# Substitutions in an antibody Fv directed at a Chromobacterium KH domain-containing protein

The target is a KH domain-containing protein from Chromobacterium, possibly a single domain of it: MATTIAQEIHRLKMLSNQIESLIKKETGANIEWTFRGQGNERFTISGTPDDVNAAVAFSAKMNSLRLEEPIVYDEELDTSFAYLCK

The starting binder is an antibody Fv: VH: QVQLVQSGAEVKKPGASVKVSCKGSGYTFKHYFSHWVRQAPGQRLEWIGEIDPYDRDTKYNQKFKGRVTLTVDISASTAYMELSSLRSEDTAVYYCARQRPPLYGSLQIWGQGTLVTVSS VL: DVVMTQSPLSLPVTPGEPASISCRSSQSLLNSNGNTYLNWYLQKPGQSPQLLIYGASNRASGVPDRFSGSGSGTDFTLKISRVEAEDVGVYYCMQGLEYPFTFGQGTKVEIK

A model of the two together, with the target as the first chain:
Amino acid sequence: MATTIAQEIHRLKMLSNQIESLIKKETGANIEWTFRGQGNERFTISGTPDDVNAAVAFSAKMNSLRLEEPIVYDEELDTSFAYLCK
Amino acid sequence: QVQLVQSGAEVKKPGASVKVSCKGSGYTFKHYFSHWVRQAPGQRLEWIGEIDPYDRDTKYNQKFKGRVTLTVDISASTAYMELSSLRSEDTAVYYCARQRPPLYGSLQIWGQGTLVTVSS
Amino acid sequence: DVVMTQSPLSLPVTPGEPASISCRSSQSLLNSNGNTYLNWYLQKPGQSPQLLIYGASNRASGVPDRFSGSGSGTDFTLKISRVEAEDVGVYYCMQGLEYPFTFGQGTKVEIK
């Protein structure tokens, strides 16, 4: 029985929730995570610049997620966001 | 700095189609979602749909299903909304808006609006 | 669809006085990630909407601190501590949690 795309999306959503909870617990960072489940599976995070930097560093340290693009500072909202992928 | 500039007003007959453009400048186009929202005279804002220029994923308001198509041209930093089978009740100002995802689904930067008038 | 209901729909104000606008959603706007997906916009006469508040309580860049948002779950409030002449226009709440995204009816704020 082949793993369906829907089953893999569910697994990645559960992993995202686990990683988000772990990041908040270990770093105190307050970030918004979302999972994007079409095509290239990736996660979008946003928060203050310091919080996003901490979350990205923790995610890289755990070797679970990698930056797809450099962290973007949104001057209009004084916040940062990033795209992470496995 | 960051701007969304839309194409000019359109006058159409019922049954025709309209394609509105939205050119973004001052930012990296593929990092932000494009949304379309309309406002009929004296009515509330109504969300039409969104497109992620990175992978062209779209979400549509089912109210417009089958009549709306959202596309992007990344090299031109431009989003397009095409609405077909126009009816008089489609007369409205059509806005494009930019979302930095996810940020609570908020629409942070808006275009100037494009009046589309559908009349016999 | 999530129904957004604003009150009042018309709000005549005297400059210098406070104003308060209520927004209620037909279902909770609290996501499983702990964040609240309620946003506020102002549409000044003849202009496009502009974002005022995101995530229930965060002011957008450049928005004066006389604007504040509060609330949780299904009940939300936008407050203007001291209304100024440039604050006239129509205020909309919007939910960004469930597709399709939906707006309230609008609250028209105007000078008495």

Binder residues are marked HC (heavy chain) or LC (light chain) and numbered sequentially along each chain; unmarked residues belong to the target. The site spans strand residues, including E32, R42, T44, S46, D74, T79, F81 and Y83, together with loop residues such as R36, Q38, E69, E76 and L77 and the helical E20. All structures and changes in binding are computed, not measured.

## 1. LC N33→Y

Predicted binding is essentially unchanged. In CDR-L1, the asparagine only brushes E20, K24, E32 and W33, whereas tyrosine hydrogen-bonds to S16 and rests against N17 and E20. These added contacts bring no evident benefit, and the starting design remains the current lead.

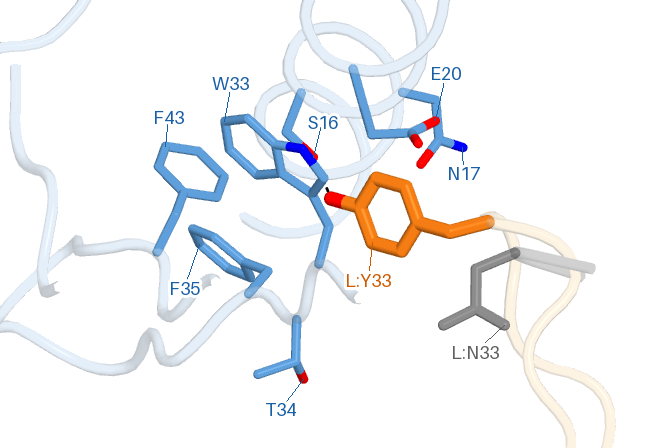
LC N33→Y near S16, N17 and E20, with the old side chain gray, the new one orange and target residues blue. The close-ups each come from a single predicted structure, whose polar contacts are dashed; only those that persist from model to model count as bonds in the text.

## 2. HC L103→R / LC N33→F

This pair gives a large predicted loss. HC L103, in CDR-H3, lies against L77 and bonds to E32 through its backbone. The variant cannot be placed reliably. A charge beside the hydrophobic L77 may be unfavorable, but the phenylalanine could also contribute.

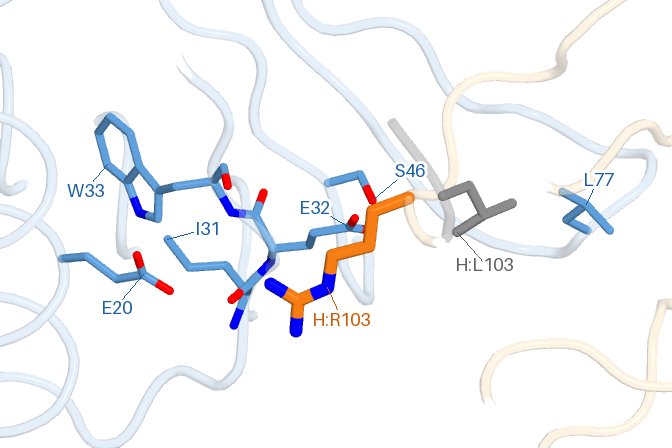
HC L103→R laid onto the current lead's pose, near E32, S46 and L77.

## 3. HC K30→F

The substitution is expected to hurt. HC K30, in CDR-H1, forms a salt bridge with E69 that phenylalanine cannot make. Losing this charge pair is a plausible cause, although the variant's binding geometry is uncertain.

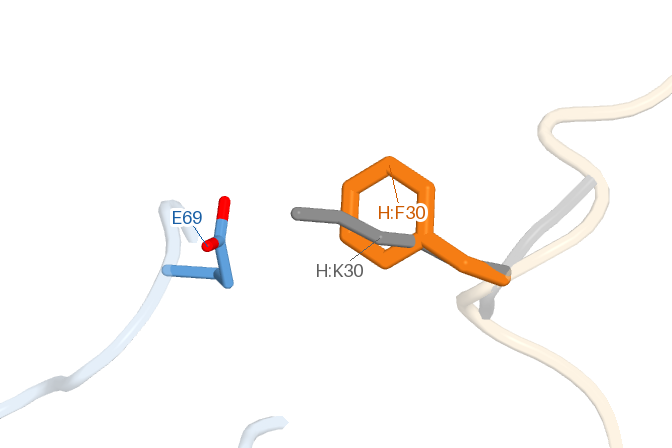
HC K30→F beside E69.

## 4. HC R100→G

This variant comes out behind in the prediction. The CDR-H3 arginine hydrogen-bonds to S46 and T79 and lies against F81. No dependable pose emerges for glycine, which presumably forfeits these side-chain contacts and may loosen the loop.

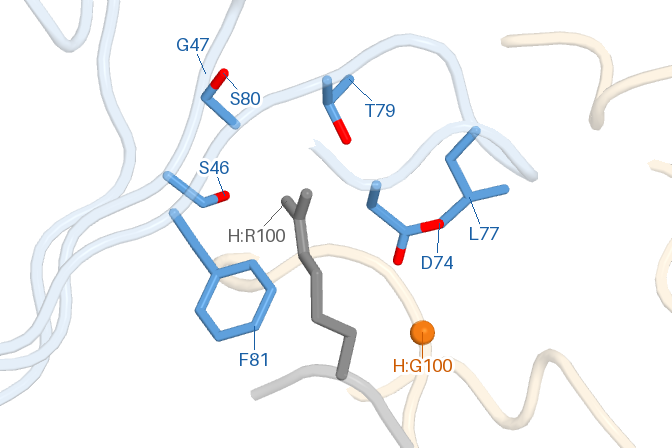
HC R100→G superimposed on the current lead's pose, near S46, T79 and F81.

## 5. HC Q108→E / LC N31→Y

The combination is predicted to be deleterious. HC Q108, in CDR-H3, touches L77, while LC N31, in CDR-L1, has no stable partner. The new contacts are uncertain. A carboxylate might be poorly tolerated near L77 and the acidic E76, but its effect cannot be separated from the tyrosine's.

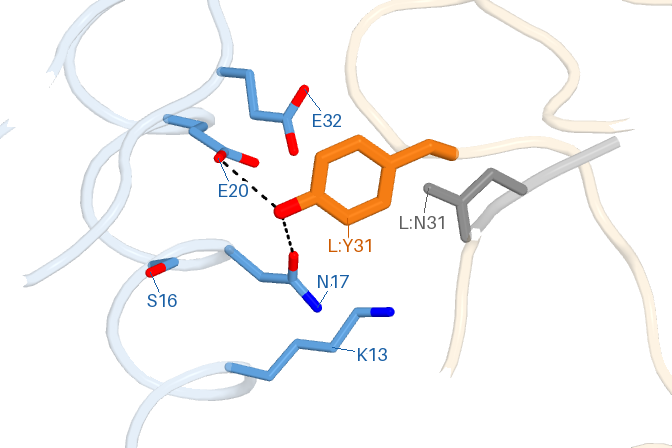
LC N31→Y with K13, S16, N17 and E20.

## 6. HC Y104→N / LC Y37→I

Predicted binding is reduced. Both tyrosines engage E32: HC Y104 in CDR-H3 through packing and a backbone hydrogen bond, LC Y37 in CDR-L1 through another hydrogen bond. The variant's pose is unresolved, but isoleucine lacks a hydroxyl and asparagine offers less surface, suggesting a poorer fit around E32.

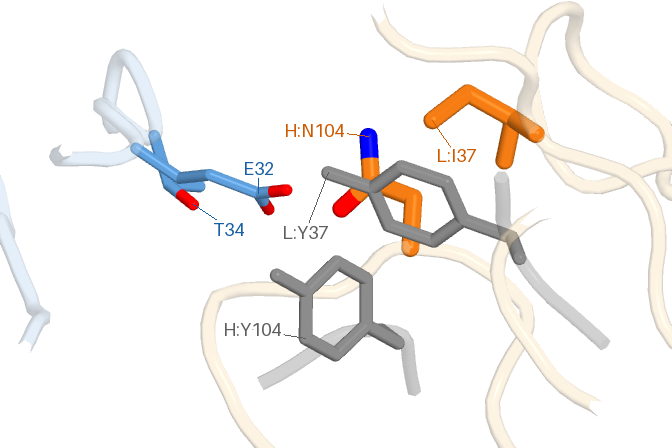
HC Y104→N / LC Y37→I near E32 and T34.

## 7. HC P102→G / LC N35→F

This pair yields a large predicted gain and becomes the current lead. In CDR-L1, LC N35 scarcely reaches E32, whereas phenylalanine covers N30, I31 and E32. In CDR-H3, glycine gives up the proline's packing on E32, T34 and T44, only grazing E32 and S46. Meanwhile, HC P101 gains contact with F81, and LC Y37 settles against E32.

The aromatic ring probably buries more surface, and glycine may let its neighbors seat more closely, but neither substitution is tested alone.

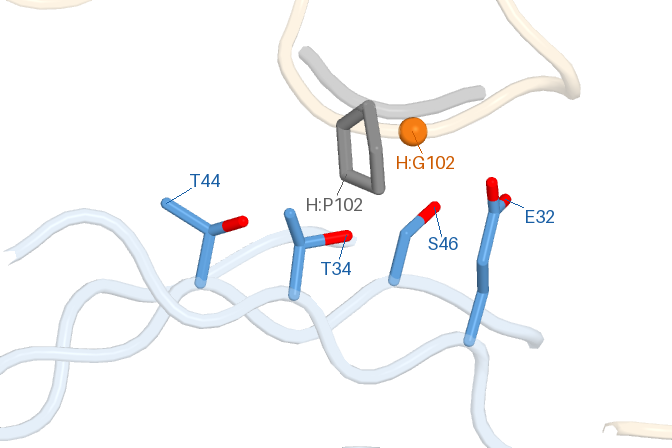
HC P102→G among E32, T34, T44 and S46.

## 8. HC Y54→L

The substitution is expected to help and is carried forward. The CDR-H2 tyrosine contacts R42 and E68, hydrogen-bonding to the latter; leucine instead lies against E69 and Y83. HC H31 gains packing and a hydrogen bond with E69, and HC F33 reaches Y83, although HC D52 loses a salt bridge to R36. The smaller aliphatic side chain seems to let CDR-H1 fit more snugly.

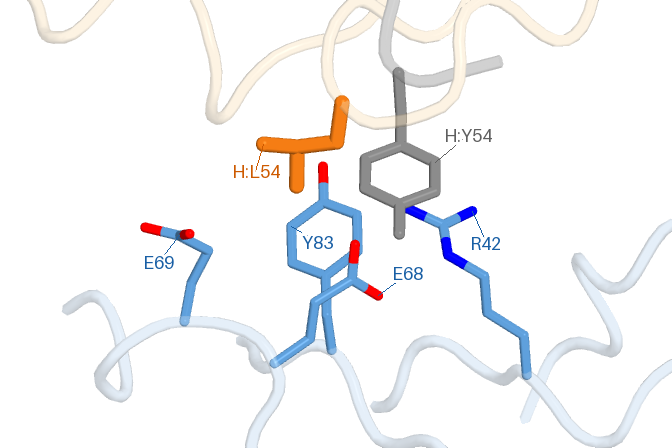
HC Y54→L with R42, E68, E69 and Y83.

## 9. HC L54→Y / LC S61→T

The variant comes out far behind in the prediction. The restored tyrosine returns to R42 and E68, HC H31 loses its hold on E69, and HC D55 no longer bonds to Q38. In CDR-L2, threonine packs against E76 and bonds to its backbone, where serine makes only glancing contact. Variant 8 suggests that the reversion explains at least part of the loss.

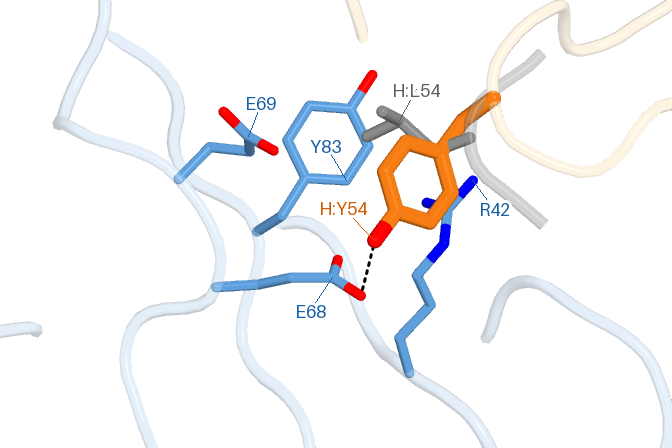
HC L54→Y with R42, E68, E69 and Y83.

## 10. HC K30→R

This exchange produces a predicted loss. Arginine keeps the E69 salt bridge, but contacts shift elsewhere: R36 gains HC D52 and loses LC Y99, while Q38 trades a hydrogen bond with HC D55 for one with HC D57. These swaps do not clearly explain the result, though positive charge alone appears insufficient here.

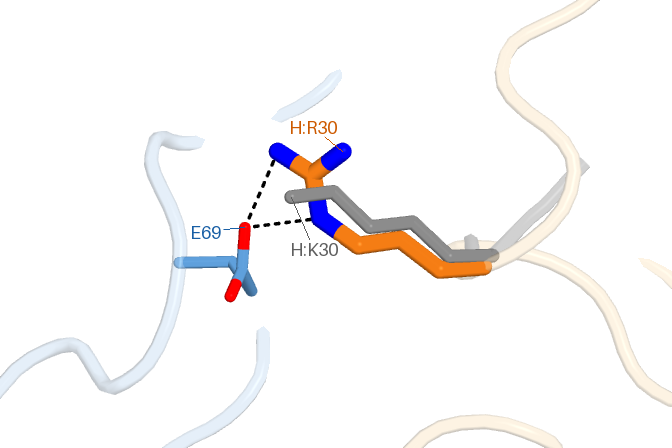
HC K30→R beside E69.

## 11. HC P101→I

Predicted binding is sharply reduced. This CDR-H3 proline sits against T44, F81 and Y83, and isoleucine retains only T44 and Y83. HC H31 also parts from E69 and HC F33 from Y83, while HC R98 gains a salt bridge to D74. Proline's compact, constrained ring may hold the loop in a shape that suits this aromatic patch.

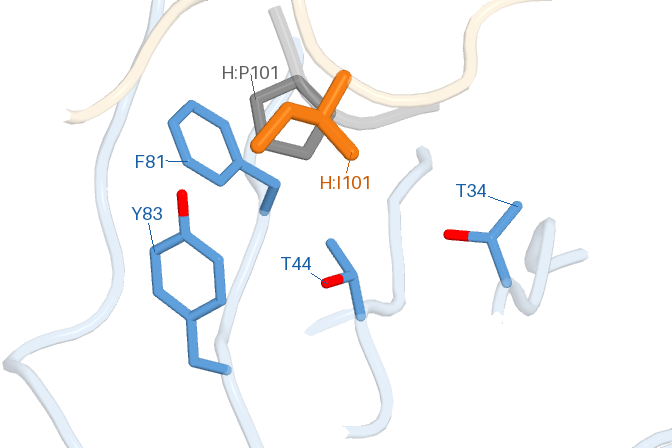
HC P101→I near T44, F81 and Y83.

## 12. HC D57→Y

The substitution is predicted to be deleterious. The CDR-H2 aspartate touches Q38, whereas tyrosine spreads over R36, G37 and Q38 and adds a backbone hydrogen bond to Q38. However, R36 loses its bonds to HC E50 and LC Y99 while gaining HC D52, and Q38 loses HC D55. Disturbing this polar network apparently costs more than the added packing returns.

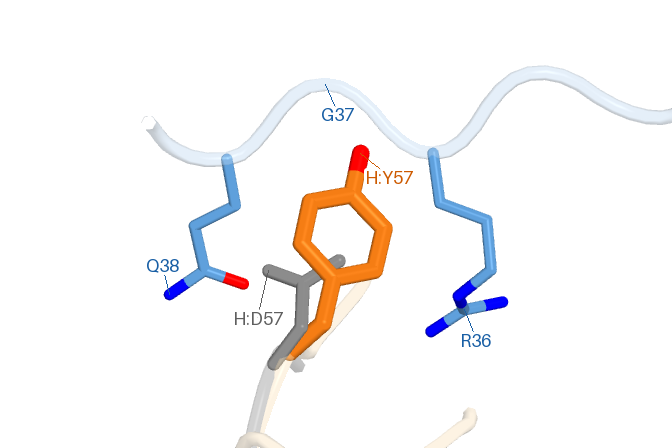
HC D57→Y alongside R36, G37 and Q38.

## 13. HC L103→A / HC Y104→R

Together these are expected to hurt considerably. Alanine preserves the leucine's backbone bond to E32, but arginine keeps neither the tyrosine's packing nor its backbone bond there. Despite its complementary charge, it finds no lasting partner. More distant contacts also lapse, including the HC E50 salt bridge to R36, so the pair may unsettle the wider interface.

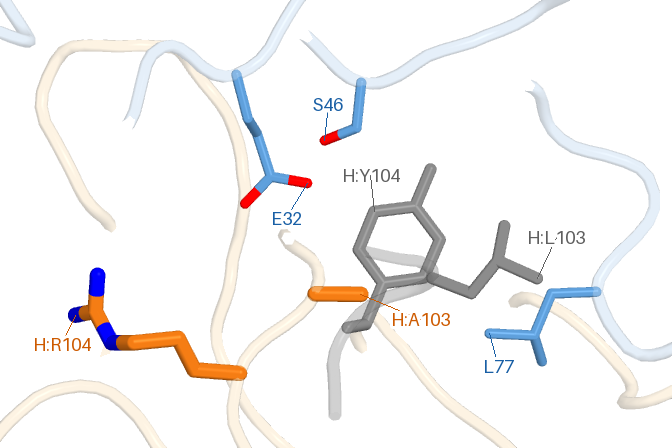
HC L103→A / HC Y104→R near E32, S46 and L77.

## 14. HC S34→M / HC Q99→S

Predicted binding is improved, and this variant becomes the current lead. Neither position, in CDR-H1 and CDR-H3 respectively, consistently touches the target before or after. Elsewhere, HC L103 gains packing on L77 and LC S61 a hydrogen bond to E76, while HC R100 releases the S80 backbone and LC F35 leaves N30. The benefit is presumably indirect, perhaps through altered support of the loops, and cannot be assigned to either substitution.

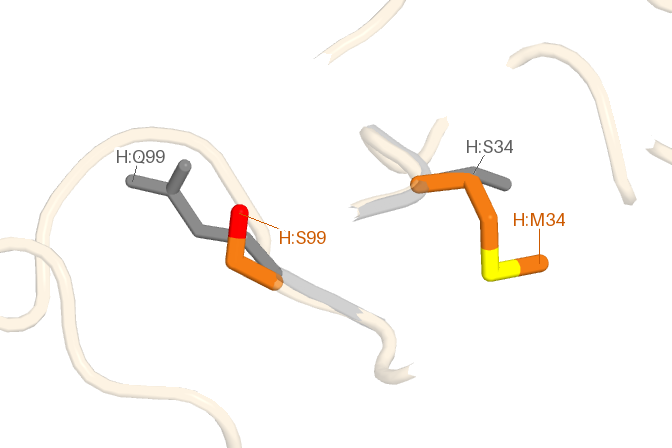
HC S34→M / HC Q99→S, with no target residue near enough to be drawn.

## 15. HC K30→N / HC R100→K

The result is a large predicted loss. In the current lead, HC K30 pairs with E69, and HC R100 pairs with D74 while also contacting S46, T79 and F81. The variant has no trustworthy placement. Asparagine lacks the charge for a salt bridge, and lysine cannot reproduce arginine's planar array of hydrogen-bond donors, so both may contribute.

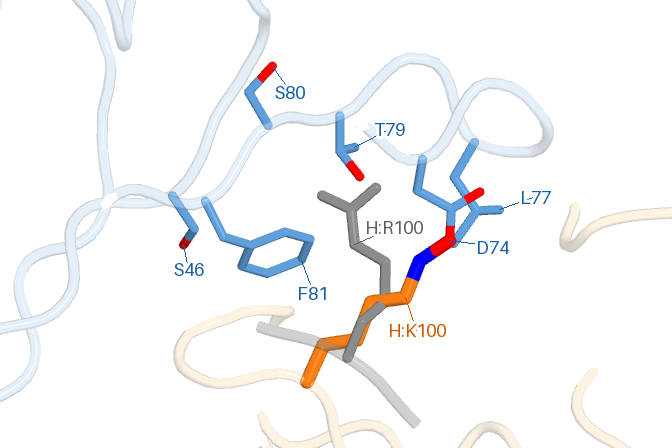
HC R100→K among S46, D74, T79 and F81.

## 16. LC N33→H / LC Y54→S

This pair is predicted to be strongly deleterious. Histidine turns a marginal contact with E20 into packing and a hydrogen bond. The framework residue LC Y54 only skims L77, and serine loses even that; the HC L103 backbone bond to E32 also disappears. The direct contacts hardly explain so large an effect, though the tyrosine might buttress CDR-H3.

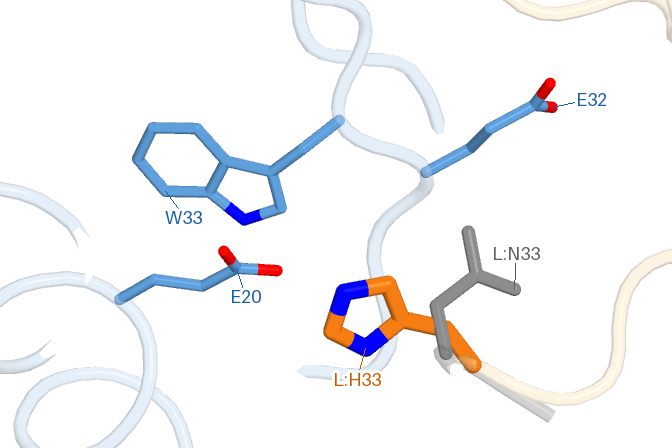
LC N33→H near E20, E32 and W33.

## 17. HC D52→Q / HC G102→Y

Predicted binding is greatly reduced. In CDR-H2, glutamine exchanges the aspartate's R42 salt bridge for packing and a hydrogen bond with Y83. Tyrosine, unlike the barely engaged glycine, contacts S46, L77, T79 and F81 and bonds to D74. Most of these are partners of HC R100, which loses its S46 bond. Crowding of that arginine, the missing charge pair, or both could be responsible.

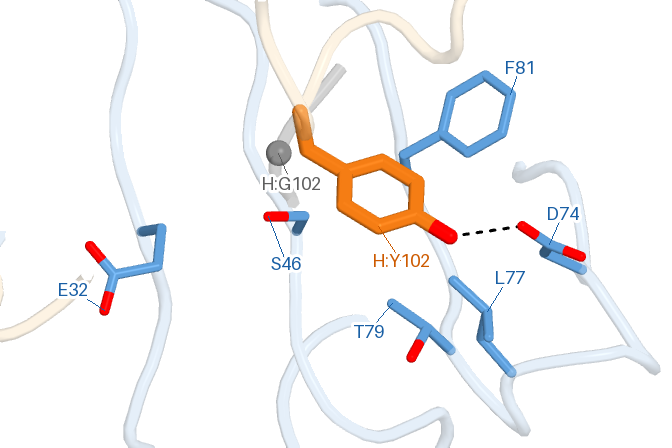
HC G102→Y among S46, D74, L77, T79 and F81.

## 18. HC R100→P / LC N33→Q

The variant falls far behind in the prediction. Proline keeps contact with F81 but loses the arginine's polar bonds to S46, T79 and D74. Although HC Y32 and HC R98 take up D74, CDR-H1 loses packing on E69, F81 and Y83. Glutamine reaches further than asparagine, bonding to E20 and the backbone of I31 and W33. Given variant 4, removal of the arginine is the likelier cause.

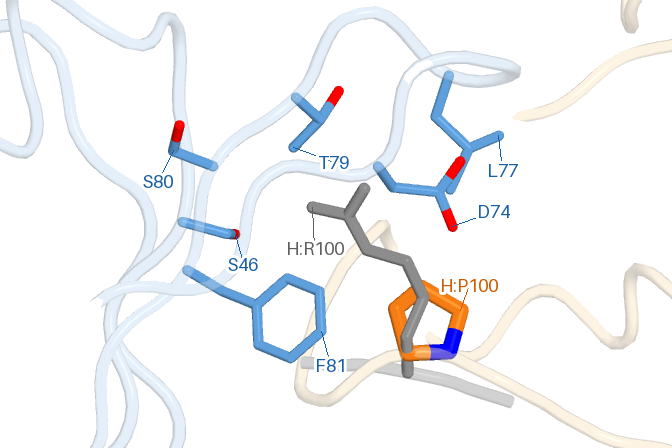
HC R100→P among S46, D74, T79 and F81.

## The resulting design and what the target favors

The best design overall is variant 14, which carries HC S34→M / HC Y54→L / HC Q99→S / HC P102→G / LC N35→F. It comes out far ahead of the start in the prediction, with a confidently modelled interface.

Its sequence is: VH: QVQLVQSGAEVKKPGASVKVSCKGSGYTFKHYFMHWVRQAPGQRLEWIGEIDPLDRDTKYNQKFKGRVTLTVDISASTAYMELSSLRSEDTAVYYCARSRPGLYGSLQIWGQGTLVTVSS VL: DVVMTQSPLSLPVTPGEPASISCRSSQSLLNSNGFTYLNWYLQKPGQSPQLLIYGASNRASGVPDRFSGSGSGTDFTLKISRVEAEDVGVYYCMQGLEYPFTFGQGTKVEIK

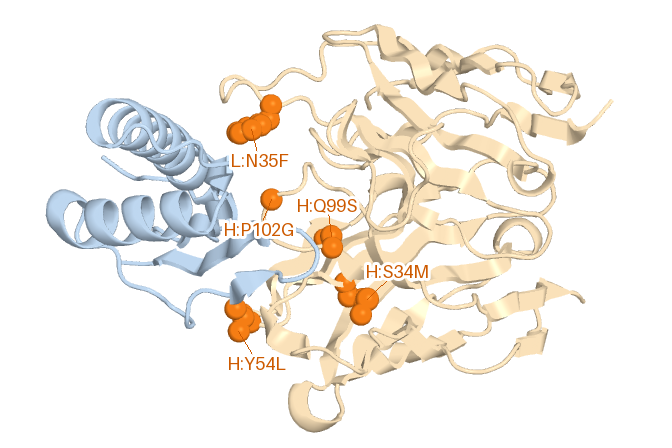
The whole final complex, with the target pale blue, the binder pale orange and side chains that differ from the start as orange spheres.

The predictions favor close packing around F81 and Y83, supplied by HC H31, HC Y32, HC F33, a proline at HC 101 and leucine rather than tyrosine at HC 54. Beside this patch they prefer specific basic residues: lysine at HC 30 for E69, and arginine at HC 100 for D74, S46 and T79. The acidic HC E50, HC D52 and HC D55 complement R36 and R42.

Around E32, the favored arrangement combines the aromatic HC Y104, LC F35 and LC Y37 with a backbone bond from HC L103. Glycine at HC 102 with phenylalanine at LC 35 is supported only as a pair, as is methionine at HC 34 with serine at HC 99.

The predictions discourage replacing HC K30, HC R100 or HC P101, and placing tyrosine at HC 57. Paired substitutions also suggest caution in removing the tyrosines around E32 or at LC 54, or adding bulk at HC 102. New contacts from LC 33 to E20 never accompany a predicted gain, so an added contact is best judged alongside what happens to the rest of the interface.